The target is YfmL, an ATP-dependent RNA helicase from Streptococcus oralis, and the sequence shown may cover just one domain. The site spans helices, a short strand and nearby loops, mixing nonpolar side chains with charged and polar ones.

Target sequence: MQVDQRHRVDMLRKLAHVEDFRGLVFFNSLSDLGSVEEKLQYRDILAVSLASDVNVKFRKVILEKFKDNQLTLLLATDLLARGIDINNLECVVNFDVPRDMETYTHRSGRTGRMGKEGYVITLVTHPEELKKLKKFASVREIVLKNQELYIK

Starting minibinder, 82 residues: MKLKVKKEEAKKLLEKLIEYDLIYAGFGLFIIYKDGKAYLAESADGAGAVEIKTEIQLIRLVFVFPEFYPVDDENYEEFENQ

Folding the sequences together gives this model.
């Protein structure tokens, strides 16, 4: 629903304003990814997609800029993220609840460092989505206050 | 200081591209203006060219590259081996 997307875009925008926040953001569909990228760019948020409409060399430059903290959000679908060497991220964001456990596991595997935990943030708008997510993993609520993230 | 995406910067890039036809963006990437269309290429002669069709694509370039260098007869050789 368009109302649900707007709420999730607002949450993503607020996350992007957290100090030093950087995240790989996963979408279930290309159409949502494109719509959200446009909305974030309108707000001057440094969000770039790994869309198929960029050449190989530009794609590499985007990835290097993201690794060097010069981009805030990297937007992808599961297909677009395949074959990309981006691992050990501090944060992965599920813009949409993953469709199944395999997808959740693959997305979550991008986060975490040697001896250090990463964060998987999932945007949820309905109680049924929360029930589905709880089947995949232990869920803790996060609170965004004064541009800082807190875990309950 | 980060360079942020602005409509003005994207407009300036397009204006520069129309005036010069060839811009070096860095990292071996070129922006080419030909027959009213813009392309992002992996060489000055158009290897691996992908058409830039939308404002979103243009803004991505401004997000990623800090500067854009017009290529002309005076500086062509500076970028030839990039």

All structures and binding effects described here are predicted by computation, and none is measured at the bench. Each trial changes the binder and is compared with the parent sequence, the best design up to that point.

What does Leu29→Gln/Glu42→Pro do? Binder Leu29, on a strand, rests against target Lys57 and Phe58. Binder Glu42, in a loop, touches target Asn55 and hydrogen-bonds to the Lys57 backbone.

Prediction: The variant ranks lower, with no reliable binding arrangement. Glutamine may spoil a nonpolar contact, or proline may distort the loop.

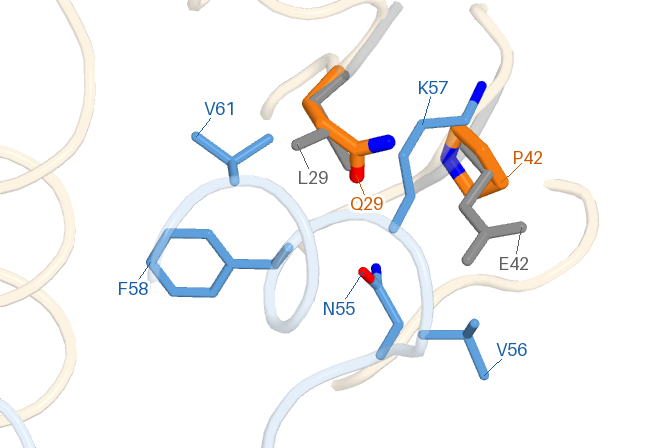
Leu29→Gln/Glu42→Pro laid onto the parent's pose, with old side chains gray, new ones orange, and target residues including Asn55, Lys57 and Phe58 blue. Only one of the repeated predictions is pictured each time, with dashes for its possible hydrogen bonds; the text goes by what most predictions agree on, which may be fewer bonds.

How does Lys4→Ser fare, at a binder loop position with no steady target contact?

Prediction: The modelled interaction gets stronger, and the change is kept. Ser4 hydrogen-bonds to target Asp44, as do the backbones of binder Val5 and Lys6. The small serine probably helps seat the start of the first helix against this carboxylate.

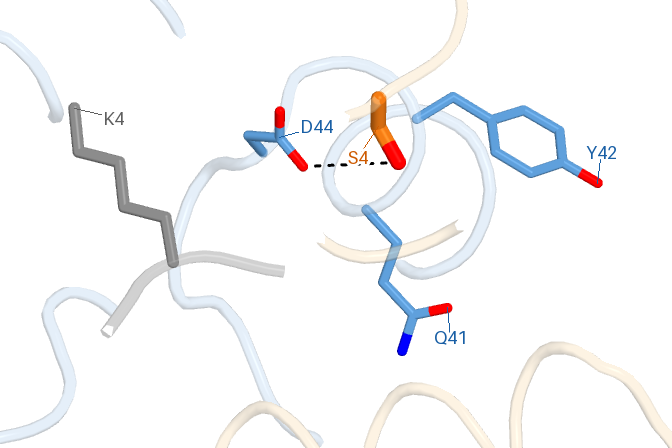
Lys4→Ser near target Gln41, Tyr42 and Asp44, with the old binder laid onto the new pose.

What follows from Glu42→Lys/Phe63→Tyr? Binder Glu42 touches target Lys57, while Phe63, on the binder's second helix, covers target Gln41 and Ile45 through Val48.

Prediction: Predicted affinity falls sharply, and no dependable complex emerges. The new lysine may repel target Lys57, and tyrosine's hydroxyl may suit the largely nonpolar patch poorly.

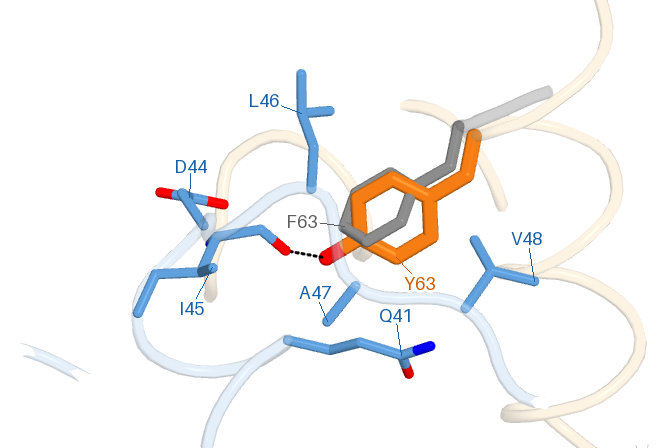
Phe63→Tyr beside target Gln41 and Asp44 through Val48.

Does Lys7→Gln matter, given that this first-helix lysine only grazes target Tyr42?

Prediction: The ranking is about level, so the parent sequence stays. Binder Gln7 and Ile59 both settle against target Tyr42, without evident benefit.

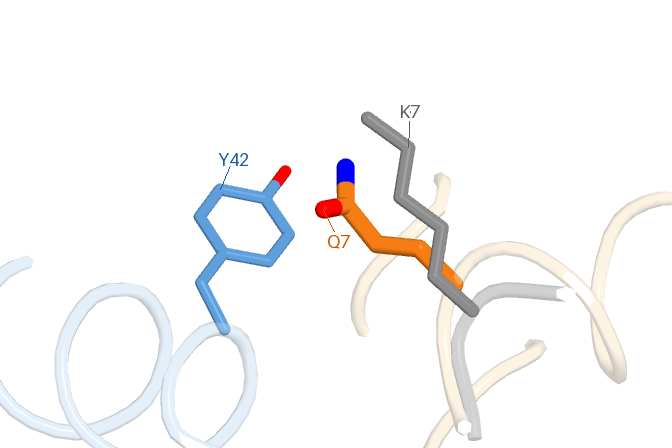
Lys7→Gln beside target Tyr42.

What about Leu29→Ala/Phe63→Leu? Binder Leu29 meets target Lys57 and Phe58, and binder Phe63 lies on the patch around target Leu46.

Prediction: The pair underperforms badly in silico and cannot be placed with confidence. Shrinking two nonpolar side chains together may remove too much packing.

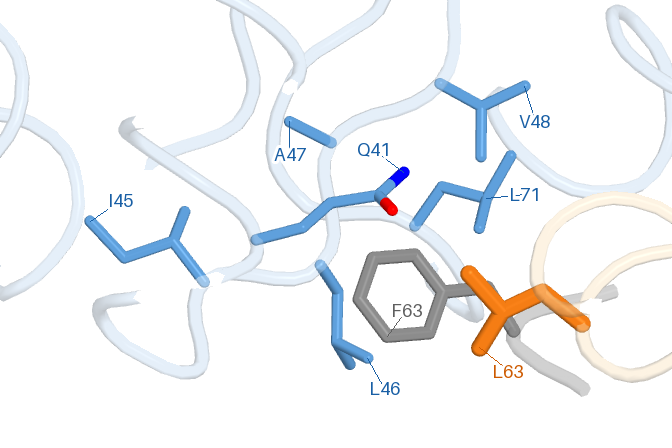
Phe63→Leu with target Gln41, Ile45 through Val48, and Leu71.

Where does Phe27→Tyr/Leu40→Glu land? Binder loop residue Phe27 touches target Val61 and Lys65. Binder strand residue Leu40 contacts target Phe58 and Asn55, with a backbone hydrogen bond to the latter.

Prediction: It ranks far lower, and its pose is uncertain. A charge beside target Phe58 is a plausible cost, though the tyrosine could also contribute.

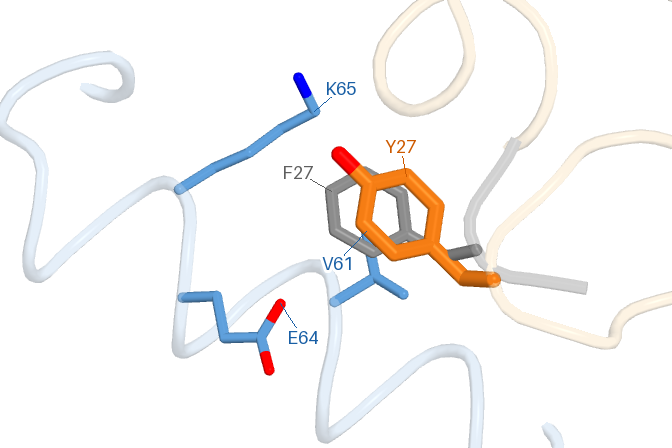
Phe27→Tyr near target Val61, Glu64 and Lys65.

How does Lys7→Gln/Phe27→Glu compare? Binder Lys7 still brushes target Tyr42, and binder Phe27 leans on target Val61 and Lys65.

Prediction: Predicted affinity rises, and both changes are carried forward. Binder Gln7, Ile56 and Ile59 gather on target Tyr42, while binder Glu27 retains only the contact with target Val61. Since Lys7→Gln alone is neutral, Glu27 seems to matter, by itself or with Gln7, although its contacts do not show why.

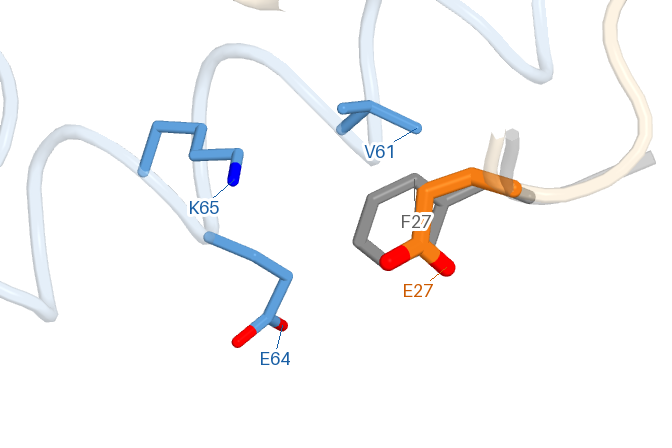
Phe27→Glu near target Val61, Glu64 and Lys65.

What happens with Lys6→Leu? This first-helix lysine touches target Asp44 and hydrogen-bonds to it through the backbone.

Prediction: The modelled interaction gets weaker. Leu6 keeps that bond and reaches target Gln41, but binder Ile56 loses target Gln41 and Tyr42, and binder Ile59 also leaves that tyrosine. The local gain may come at the second helix's expense.

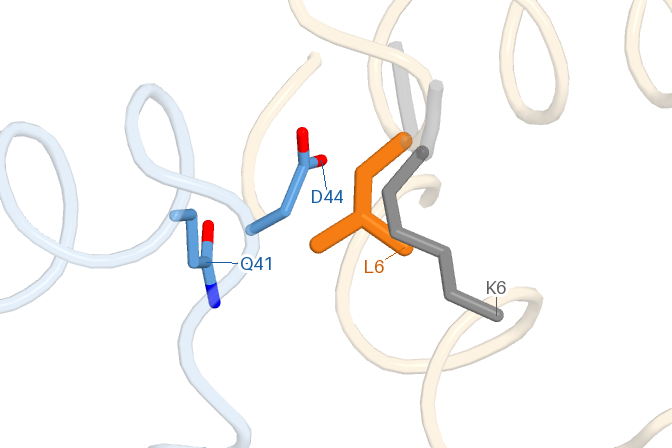
Lys6→Leu beside target Gln41 and Asp44.

What is the effect of Leu40→Met, where the binder's leucine lies against target Asn55 and Phe58?

Prediction: The design ranks lower. Met40 keeps those contacts and adds target Val54, and new hydrogen bonds appear elsewhere. However, binder Leu29 parts from target Lys57, and binder Gly48 loses its backbone bond to target Asn55. The longer side chain may unsettle its neighbours.

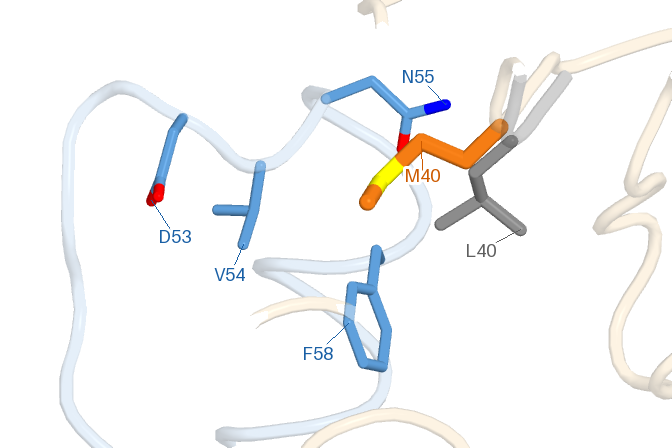
Leu40→Met among target Asp53, Val54, Asn55 and Phe58.

How does Gln57→Leu perform, replacing a second-helix glutamine that touches target Asp53?

Prediction: It underperforms in silico. Leu57 contacts target Phe58 instead, binder Val50 leaves target Asp53, and binder Glu55 and Ile56 lose interactions with target Tyr42. A polar side chain probably suits the aspartate's surroundings better.

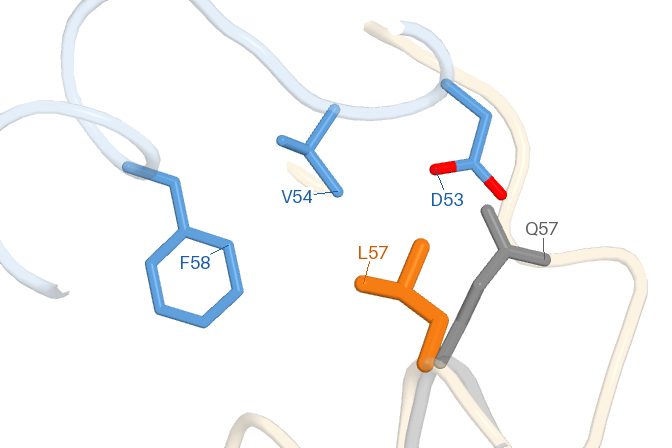
Gln57→Leu with target Asp53, Val54 and Phe58.

What comes of Gly48→His/Arg60→Leu? Binder loop residue Gly48 bonds through its backbone to target Asn55. Arg60, on the binder's second helix, forms salt bridges with target Glu37 and Asp53, hydrogen-bonds to Ser49, and touches Val48 and Phe58.

Prediction: Predicted affinity falls. The binder shifts, its His48 backbone bonds to target Lys57, and its Leu60 only skims the surface. Binder Lys2 and Leu3 take over from Val5 and Lys6 at target Asp44. The lost salt bridges are a likely cause, though neither change is tested alone.

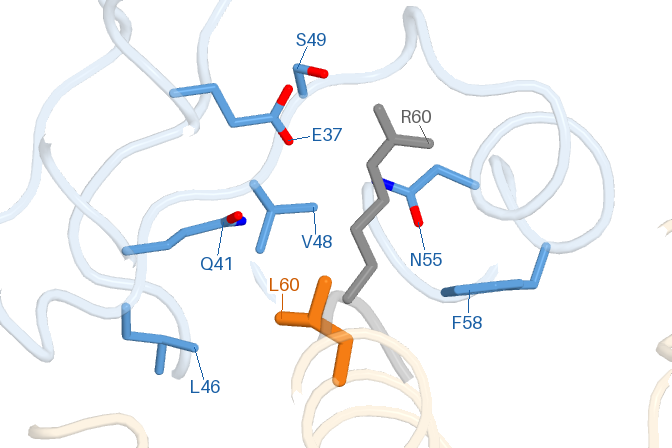
Arg60→Leu with target residues including Glu37, Val48, Ser49 and Phe58.

And Leu40→Gly/Arg60→Tyr? Binder Leu40 sits on target Asn55 and Phe58, while binder Arg60 links target Glu37 and Asp53.

Prediction: The modelled interaction gets much weaker, leaving no trustworthy pose. Glycine offers no side chain for packing and tyrosine no positive charge, so either could be responsible.

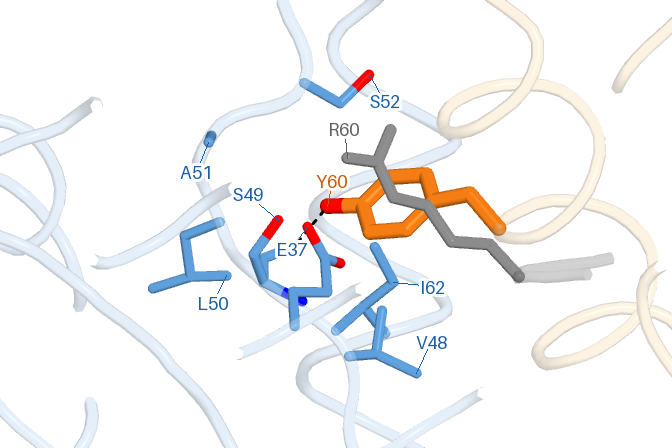
Arg60→Tyr with target Glu37, Val48 through Ser52, and Ile62.

Which way does Ser4→Ala/Glu27→Tyr go? Binder Ser4 touches target Tyr42 and hydrogen-bonds to Asp44, and binder Glu27 meets target Val61.

Prediction: This variant ranks lower. Binder Tyr27 keeps target Val61 and gains hydrogen bonds to Lys57 and Lys65, but binder Ala4 retains only target Tyr42, and binder Val50 and Ile56 shed contacts. Losing the serine hydroxyl may outweigh the additions.

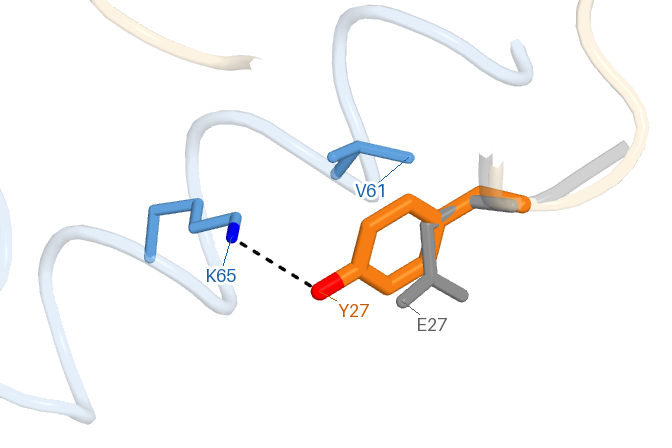
Glu27→Tyr beside target Val61 and Lys65.

What does Ser4→Tyr do at that same position beside target Tyr42 and Asp44?

Prediction: Predicted affinity falls. Tyr4 finds no steady partner, and binder Lys6 and Ile56 lose contacts. Together with the lysine and alanine results, this suggests that the position suits a hydroxyl held close to the backbone.

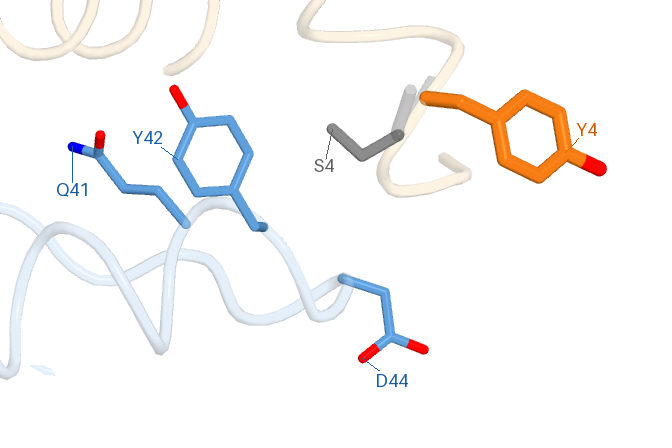
Ser4→Tyr near target Gln41, Tyr42 and Asp44.

How does Phe63→Ile turn out, when the binder's ring spans target Gln41 and Ile45 through Val48?

Prediction: It outperforms the parent sequence in silico and replaces it. Ile63 touches only target Gln41, Leu46 and Val48, so added contact is not the explanation. Its compact, branched shape may fit more comfortably. The earlier leucine here comes paired with Leu29→Ala and cannot be judged separately.

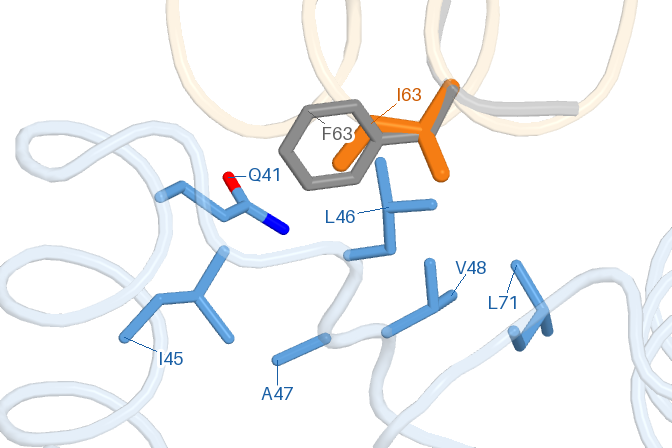
Phe63→Ile with target Gln41, Ile45 through Val48, and Leu71.

What results from Lys6→Leu/Leu40→Val? Binder Lys6 makes a backbone bond to target Asp44, and binder Leu40 makes one to target Asn55 while touching Phe58.

Prediction: The modelled interaction gets stronger, and both changes are kept. The two backbone bonds survive, binder Leu6 nestles against target Gln41 and Asp44, and binder Val40 releases target Phe58. Binder Ile56 loses target Tyr42. Valine's preference for strands may help, but Lys6→Leu alone ranks lower in an earlier parent sequence, so the gain could depend on Val40, Ile63 or the combination.

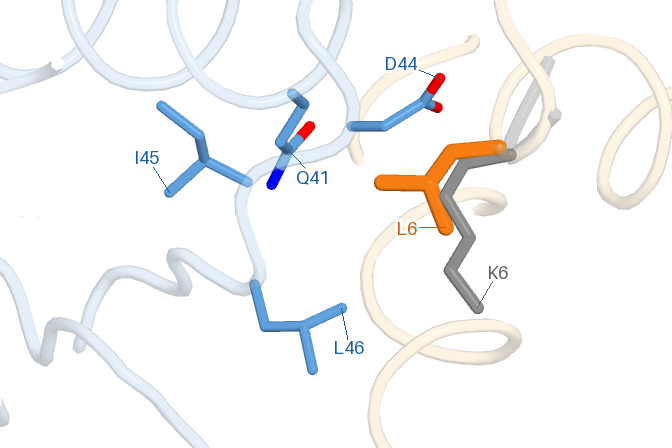
Lys6→Leu with target Gln41, Asp44, Ile45 and Leu46.

Where does Ala49→Ser/Leu61→Phe rank? Binder loop residue Ala49 lightly touches target Asn55, and Leu61, on the binder's second helix, rests on target Phe58.

Prediction: It ranks lower. Binder Phe61 still meets target Phe58, while binder Ser49 has no steady contact. Hydrogen bonds rearrange, with binder Val40 losing its bond to target Asn55 and binder Glu42 gaining one. The larger ring may crowd this region, though the serine could share responsibility.

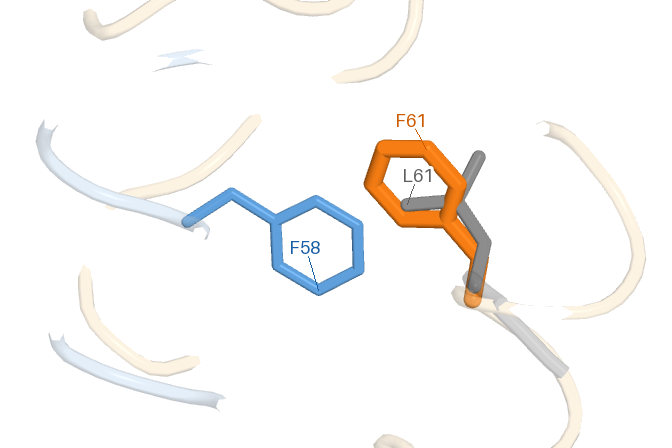
Leu61→Phe beside target Phe58.

The best design overall carries Lys4→Ser/Lys6→Leu/Lys7→Gln/Phe27→Glu/Leu40→Val/Phe63→Ile. It ranks far higher than the starting design, and its interface is predicted with confidence.

Final sequence: MKLSVLQEEAKKLLEKLIEYDLIYAGEGLFIIYKDGKAYVAESADGAGAVEIKTEIQLIRLVIVFPEFYPVDDENYEEFENQ

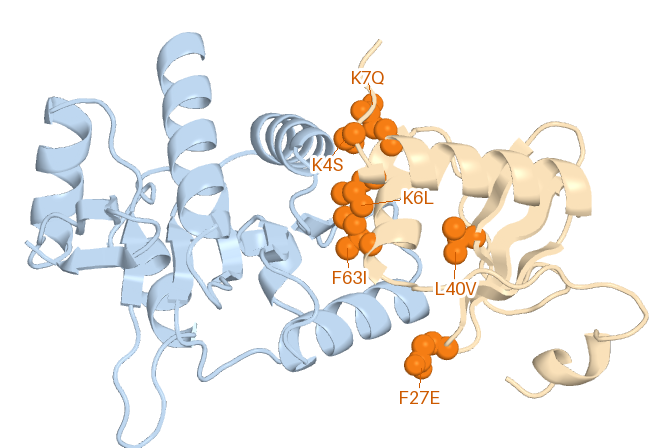
The whole final complex, with the target pale blue, the binder pale orange, and side chains that differ from the start as orange spheres.

Against this target, the predictions favor a binder helix that presents Arg60 to target Glu37 and Asp53, with polar binder Gln57 nearby. They favor nonpolar binder residues at 29, 61, 64 and 65 around target Phe58, and isoleucine at binder position 63 against target Leu46 and Val48. At the edges, they favor binder Ser4 and the adjoining backbone bonding to target Asp44, and the backbones of binder Val40 and Gly48 bonding to target Asn55. Binder Gln7 with Glu27, and Leu6 with Val40, are supported as pairs.

Single changes to the binder argue against a long or bulky residue at 4, methionine at 40 and leucine at 57. Paired changes warn, less directly, against replacing Arg60, Leu29 or Glu42, placing glutamate or glycine at 40, and putting tyrosine at 27 or 63. Throughout, the predictions favor side chains that fit with their neighbours over those that merely add contacts.